The starting design is a 73-residue minibinder that rests its first and fourth helices against YqaF, a putative HTH-type transcriptional regulator from Bacillales.

Target sequence: MKNHWLVMQRNNKEYTQAQVARLSGIERSYYTKIENGTMPSVKVAQRIAKVLNFDWTLFFVENRDKTSRKQKRPFE

Starting binder sequence: SARAAQKVKHLIELLEVMMAEARAKGFSPADRQSLRDVHRNAKVYLREDPAGFFRSKDYAELKRLVRVYLAAQ

Modelled complex:
């Protein structure tokens, strides 16, 4: 459904959807769909995760695991 | 459905990334074999019954393998 965890990651960086899309090299409408539950490709997931500084595999795990993963910062 | 098929396609791509990096990430030989098996079966589900993949033991194994991948250095 909606990817509230992703919205939180974006808000933590104080970016708009348009800014994340531009920095990730994807269409703004596609980024909006991803926030609304569309599963991205691995390449797109990696681009977004780099912009927002989280582990791209979070796009592919259950919400329970995403909550636990949010307490870790392996990319830093 | 089309949504299910698209999700399975992206999960197959995920498996391929994990397979390419599995040795560097320290996956056991058994887990590397599981990656190959789940990848093969996911392709069958994509052709035959994409929605059924999400009820399968292969999807459960995929989720386990993602956790192994996420925990790796």
């Amino acid at each position: 459904m909606k990817n509230h965890w992703l919205v939180m990651q974006r808000n933590n960086k104080e970016y708009t959807q348009a800014q994340v899309a531009r920095l990730s090299g994807i269409e703004r409408s596609y980024y909006t769909k991803i926030e609304n539950g569309t599963m991205p490709s691995v390449k797109v997931a990696q681009r977004i995760a780099k912009v927002l500084n989280f582990d791209w595999t979070l796009f592919f795990v259950e919400n329970r695991d995403k909550t636990s993963r949010k307490q870790k910062r392996p990319f830093e | 459905s089309a949504r299910a098929a698209q999700k399975v396609k992206h999960l197959i791509e995920l498996l391929e990334v994990m397979m390419a990096e599995a040795r560097a990430k320290g996956f056991s030989p058994a887990d590397r074999q599981s990656l190959r098996d789940v990848h093969r079966n996911a392709k069958v589900y994509l052709r035959e019954d994409p929605a059924g993949f999400f009820r399968s033991k292969d999807y459960a194994e995929l989720k386990r393998l993602v956790r192994v991948y996420l925990a790796a250095q």

Helix 1 lies along the target's Met39 to Val42 stretch and its aromatic residues Trp56 and Phe60. Helix 4 meets target Asp55 to Thr57, Val61 and Glu62. All structures and binding effects described here are computed predictions, and none has been measured. Each variant is built on and compared with the reference, the best design up to that point.

What happens with leucine in place of Glu13 and valine in place of Leu70? Glu13 touches target Val42, and Leu70 touches target Asp55 and Arg69.

Result: Predicted binding is much weaker, and the starting design remains the reference. The variant cannot be placed reliably on the target, so contacts offer no explanation.

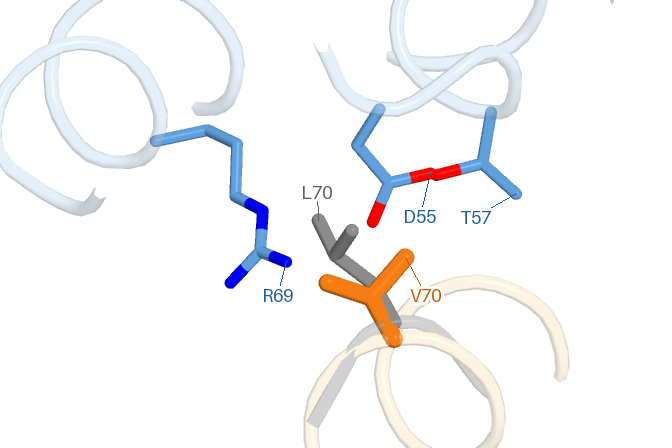
Valine (orange) in place of Leu70 (gray) near target Asp55, Thr57 and Arg69 (blue), with the variant laid onto the earlier pose. Here and below, any dashes link polar atoms that lie close in one sampled model; a bond that most other predictions lack is treated as absent in the text.

What about alanine in place of Leu14 and tryptophan in place of Tyr69? Leu14 sits against target Trp56 and Phe60, and Tyr69 against target Trp56 and Thr57.

Result: The pair is predicted to boost binding greatly, and both mutations enter the reference. Each position keeps its partners, Trp69 adds a hydrogen bond to target Asp55, and binder Leu11 now reaches target Phe60. Alanine may let helix 1 settle closer while tryptophan supplies a broader ring, but their contributions are not separated.

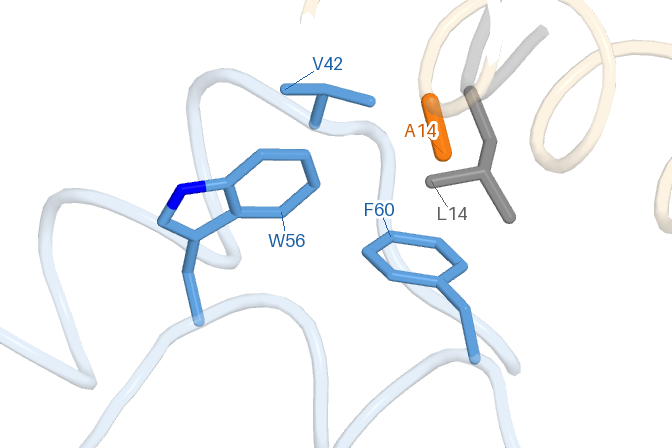
Alanine in place of Leu14, with target Val42, Trp56 and Phe60.

How does the binder fare with arginine in place of Lys7 and leucine in place of Val66? Lys7 contacts target Met39, while Val66 contacts target Thr57 and Val61.

Result: Predicted binding is improved, making this the reference. Arg7 stays on target Met39, and Leu66 adds target Phe60 to its neighbors. Either longer side chain might cover the target better.

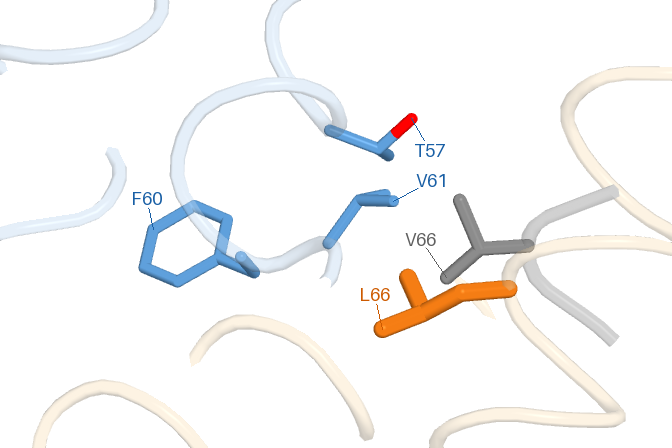
Leucine in place of Val66, with target Thr57, Phe60 and Val61.

What follows from leucine in place of Arg7 and isoleucine in place of Ala14? Arg7 rests on target Met39, and Ala14 on target Trp56 and Phe60.

Result: The predicted effect is strongly negative, and no dependable pose emerges. Branched isoleucine may crowd the target's aromatic rings, although losing arginine could also contribute.

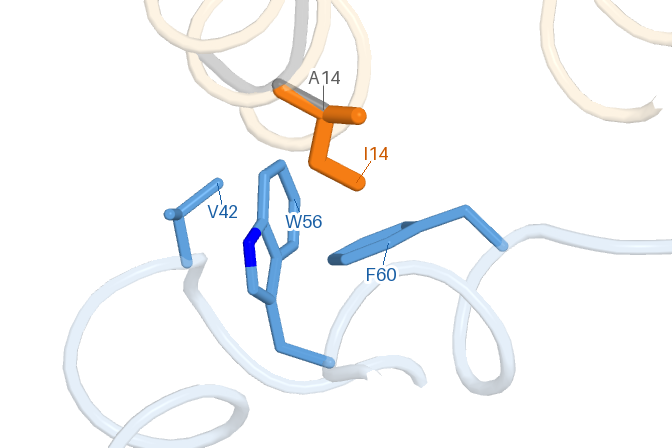
Isoleucine in place of Ala14, laid onto the earlier pose beside target Val42, Trp56 and Phe60.

What does glycine in place of Leu11 do? This helix 1 leucine spans target Met39 and Phe60.

Result: This single mutation is predicted to diminish binding sharply, leaving the binder's placement uncertain. Glycine removes a side chain that links two hydrophobic target residues, and it may also loosen the helix.

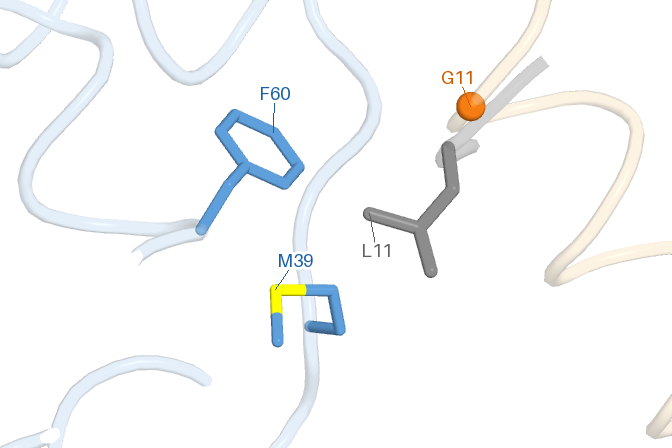
Glycine in place of Leu11, with target Met39 and Phe60.

What comes of glutamine in place of Arg3 and threonine in place of Arg7? Arg3 grazes target Thr38, and Arg7 lies against target Met39.

Result: Predicted binding is reduced. Gln3 has no lasting contact, while Thr7 still meets target Met39. Threonine is short and less suited to helices, which may explain the loss, though it is not tested alone.

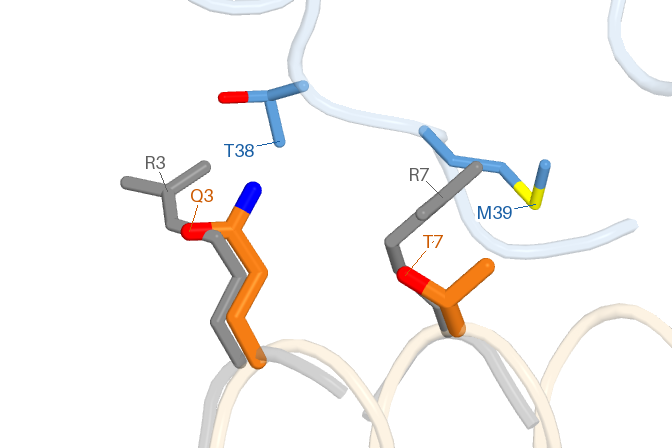
Threonine in place of Arg7 and glutamine in place of Arg3, with target Thr38 and Met39.

What if the binder has methionine in place of Ala14 and glutamate in place of Leu66? Ala14 faces target Trp56 and Phe60, and Leu66, on helix 4, covers target Thr57, Phe60 and Val61.

Result: The combination is predicted to be very damaging, and its pose is unreliable. Methionine may be too large for the space, and glutamate brings a charge to a mostly hydrophobic patch. Either could be responsible.

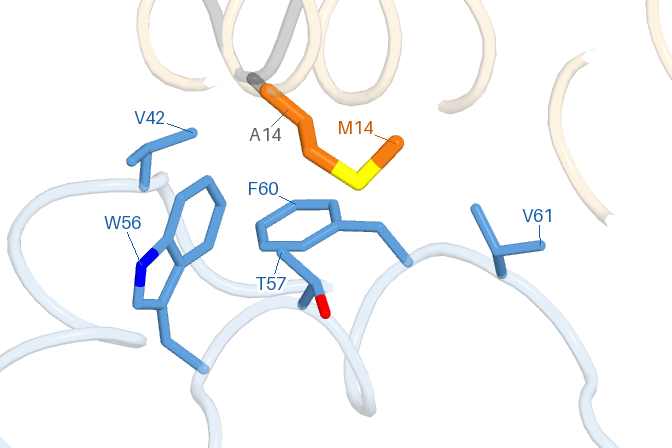
Methionine in place of Ala14, with target Val42, Trp56, Thr57, Phe60 and Val61.

And lysine in place of Arg3, by itself? The arginine makes only glancing contact with target Thr38.

Result: Predicted binding is essentially unchanged, and the reference keeps Arg3. Lys3 finds no steady partner, suggesting that this edge contact matters little.

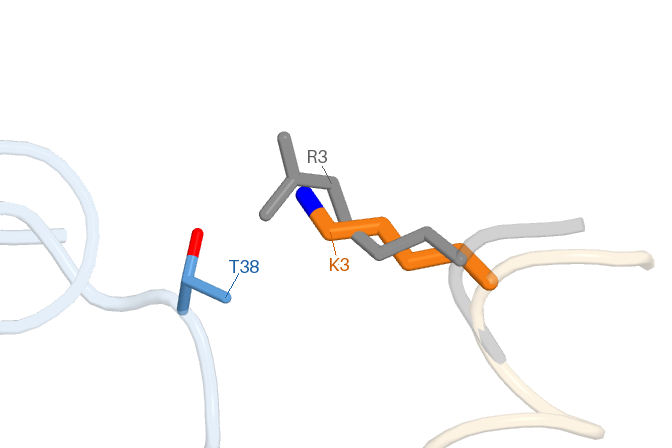
Lysine in place of Arg3, with target Thr38.

What happens on helix 4 with asparagine in place of Tyr59 and valine in place of Trp69? Tyr59 hydrogen-bonds to target Glu62, while Trp69 bonds to target Asp55 and leans on target Trp56 and Thr57.

Result: Predicted binding is weaker. Asn59 loses steady contact, and Val69 only brushes target Thr57. Binder His10 and Lys63 gain hydrogen bonds to the target backbone, and binder Arg67 gains a salt bridge to target Asp65, but these apparently cannot replace the two aromatic side chains.

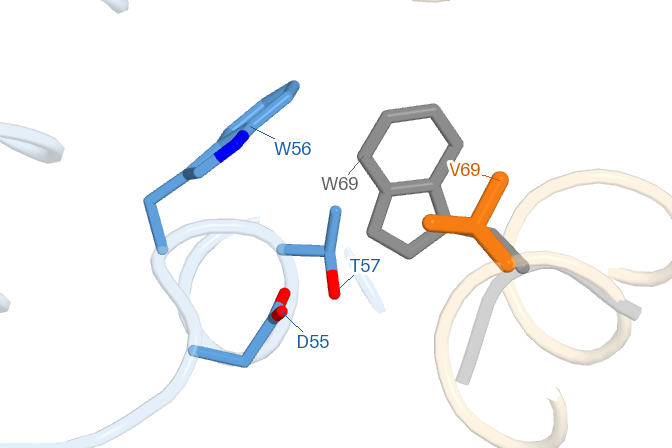
Valine in place of Trp69, with target Asp55, Trp56 and Thr57.

How about glutamate in place of Met18 and tyrosine in place of Trp69? Met18, on helix 1, just reaches target Trp56, and Trp69 engages target Asp55, Trp56 and Thr57.

Result: Together they are predicted to diminish binding severely. With no trustworthy pose, the cause is open, though a smaller ring and a new charge could both weaken the packing around target Trp56.

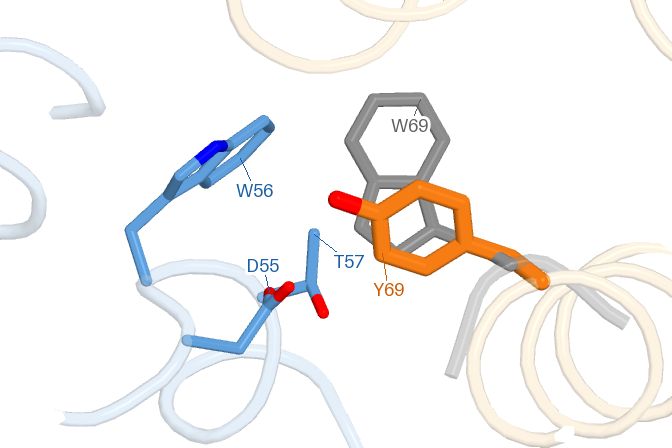
Tyrosine in place of Trp69, laid onto the earlier pose beside target Asp55, Trp56 and Thr57.

What is the effect of asparagine in place of His10? This helix 1 histidine hydrogen-bonds to the backbone of target Met39 and Pro40, and lies against both and target Ser41.

Result: The mutation is predicted to be tolerated, with no clear gain, so His10 stays. Asn10 keeps both hydrogen bonds but packs only against target Met39. The bonds may therefore matter more than the ring.

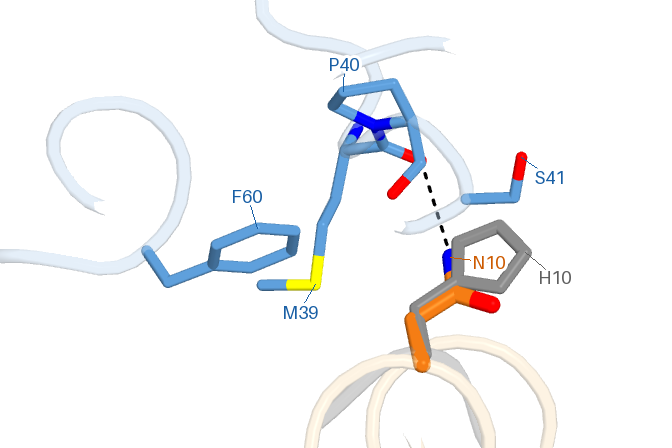
Asparagine in place of His10, with target Met39, Pro40, Ser41 and Phe60.

What do glutamine in place of Glu13 and tyrosine in place of Ala14 do? Glu13 meets target Val42, and its neighbor Ala14 meets target Trp56 and Phe60.

Result: Predicted binding is greatly reduced, and the variant has no well-defined placement. Tyrosine is the likelier cause, since it adds a whole ring where alanine already touches the target, but the lost charge at position 13 may also count.

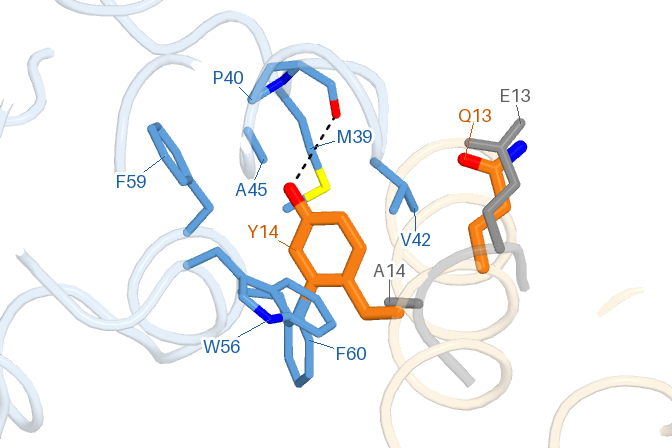
Tyrosine in place of Ala14 and glutamine in place of Glu13, with target residues including Val42, Trp56 and Phe60.

What comes of glutamine in place of Lys63? This helix 4 lysine rests against target Glu62.

Result: The mutation is predicted to be advantageous and joins the reference. Gln63 hydrogen-bonds to the backbone of target Phe60 and Glu62 and lies against target Val61 and Glu62. Its amide can both donate and accept hydrogen bonds, which probably suits this backbone better than lysine's charged tip.

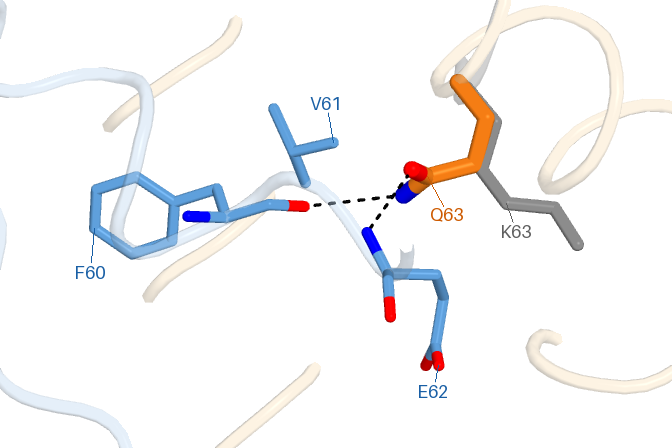
Glutamine in place of Lys63, with target Phe60, Val61 and Glu62.

How does the binder respond to arginine in place of Leu11 and phenylalanine in place of Glu13? Leu11 contacts target Met39 and Phe60, and Glu13 contacts target Val42.

Result: Predicted binding is far weaker. Phe13 stays on target Val42, and Arg11 keeps target Phe60 but loses target Met39. Binder Arg7 also leaves that methionine, and binder His10 no longer packs against target Pro40. Further along, binder Met18 settles on target Trp56 and binder Lys25 forms a salt bridge with target Asp55. Helix 1 seems to shift, perhaps because arginine suits the hydrophobic site poorly.

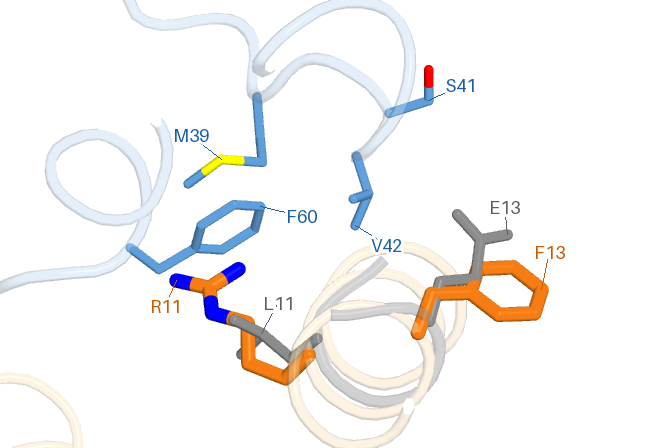
Arginine in place of Leu11 and phenylalanine in place of Glu13, with target Met39, Ser41, Val42 and Phe60.

What about methionine in place of Arg7 and aspartate in place of Glu16? Arg7 lies on target Met39, while Glu16, also on helix 1, has no regular target partner.

Result: The predicted effect is about neutral, and the reference stands. Met7 keeps the contact with target Met39, and Asp16 remains unengaged. Position 7 may depend more on a long, flexible side chain than on charge.

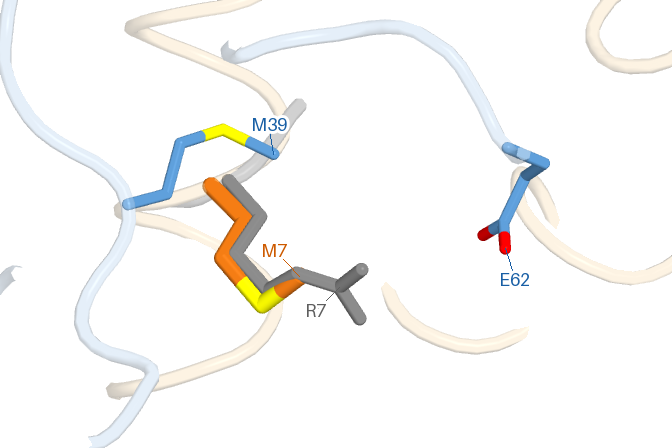
Methionine in place of Arg7, with target Met39 and Glu62.

And valine in place of Leu66, which restores the starting residue? The leucine touches target Thr57, Phe60 and Val61.

Result: Predicted binding is about unchanged, and Leu66 is retained. Val66 loses target Phe60 but holds the other two. This hints that Arg7 supplies more of the earlier paired gain, although the reference now also carries Gln63.

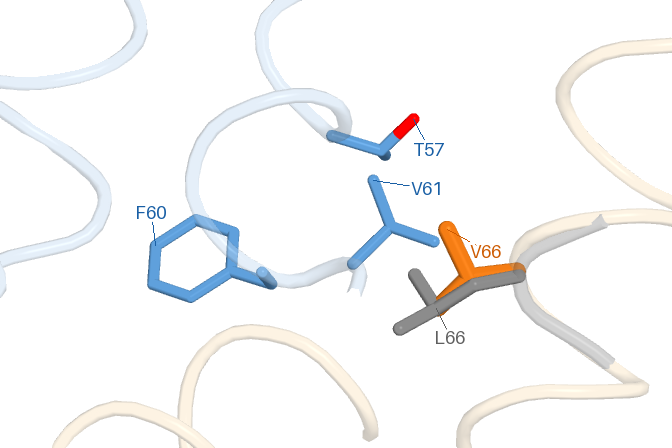
Valine in place of Leu66, with target Thr57, Phe60 and Val61.

What follows from isoleucine in place of Ala14 and tyrosine in place of Trp69? Both positions touch target Trp56, with Ala14 also on target Phe60 and Trp69 on target Asp55 and Thr57.

Result: The pair is predicted to be highly damaging, and no reliable pose is found. It resembles the starting pair of Leu14 and Tyr69, and may combine crowding at position 14 with loss of the tryptophan's hydrogen bond.

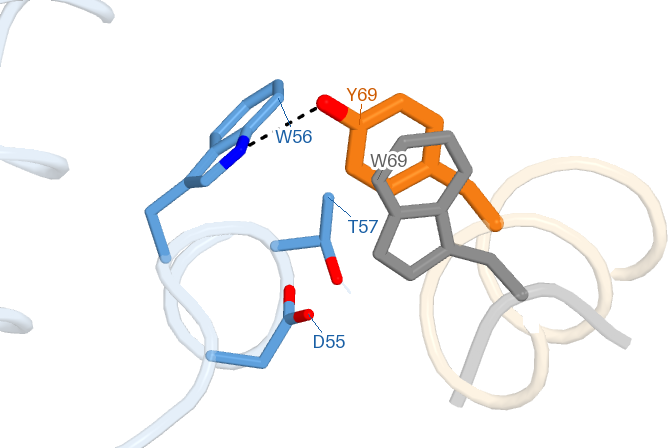
Tyrosine in place of Trp69, with target Asp55, Trp56 and Thr57.

What happens with arginine in place of Lys25 and tyrosine in place of Gln73? Lys25, on helix 1, skims target Asp55, and Gln73, in the terminal loop, hydrogen-bonds to it.

Result: Predicted binding is much the same, so neither mutation is kept. Arg25 forms a salt bridge with target Asp55, while Tyr73 has no persistent contact. The gain and loss may cancel, or both may be minor.

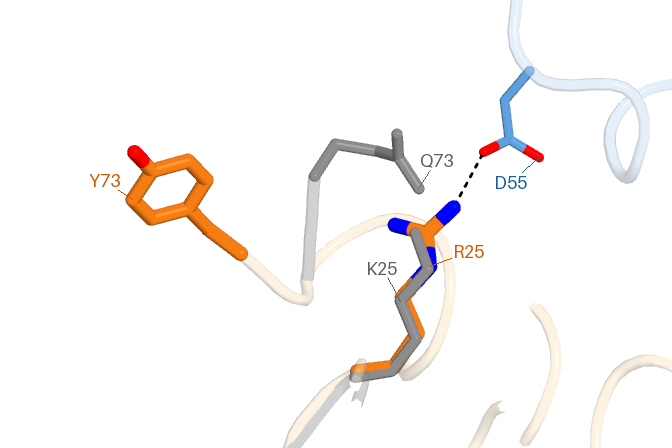
Tyrosine in place of Gln73 and arginine in place of Lys25 near target Asp55, with the old binder laid onto the new pose.

The best design overall carries Arg7, Ala14, Gln63, Leu66 and Trp69. Its modelled interface is confident, and its predicted binding is far stronger than that of the start.

Final binder sequence: SARAAQRVKHLIEALEVMMAEARAKGFSPADRQSLRDVHRNAKVYLREDPAGFFRSKDYAELQRLLRVWLAAQ

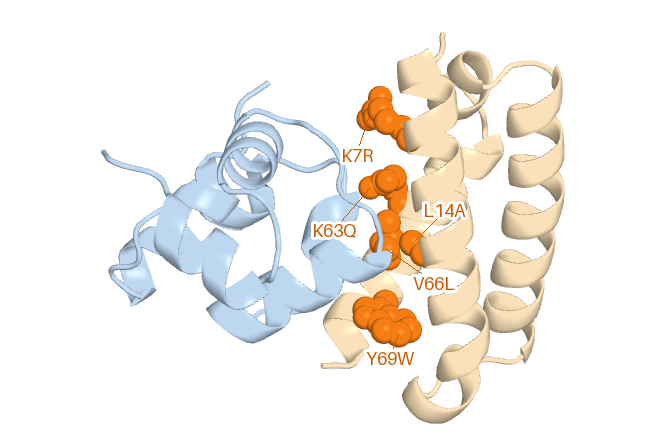
The final complex, with the target pale blue, the binder pale orange and the side chains that differ from the start as orange spheres.

What does this target want from a binder? The predictions favor two helices that cover target Met39, Trp56 and Phe60 and hydrogen-bond to the backbone nearby. On helix 1, that means a long side chain such as arginine or methionine at position 7, a hydrogen-bonding histidine or asparagine at 10, hydrophobic leucine at 11 and small alanine at 14. On helix 4, they favor glutamine at 63, leucine or valine at 66 and tryptophan at 69. The evidence for Leu11 and Gln63 comes from single mutations, whereas that for Ala14 and Trp69 comes only from pairs. Binder positions 3, 16, 25 and 73 appear more forgiving.

The predictions most clearly disfavor glycine at 11. Paired mutations also argue against arginine at 11, bulk at 14, negative charge at 18 or 66, and a smaller side chain at 69.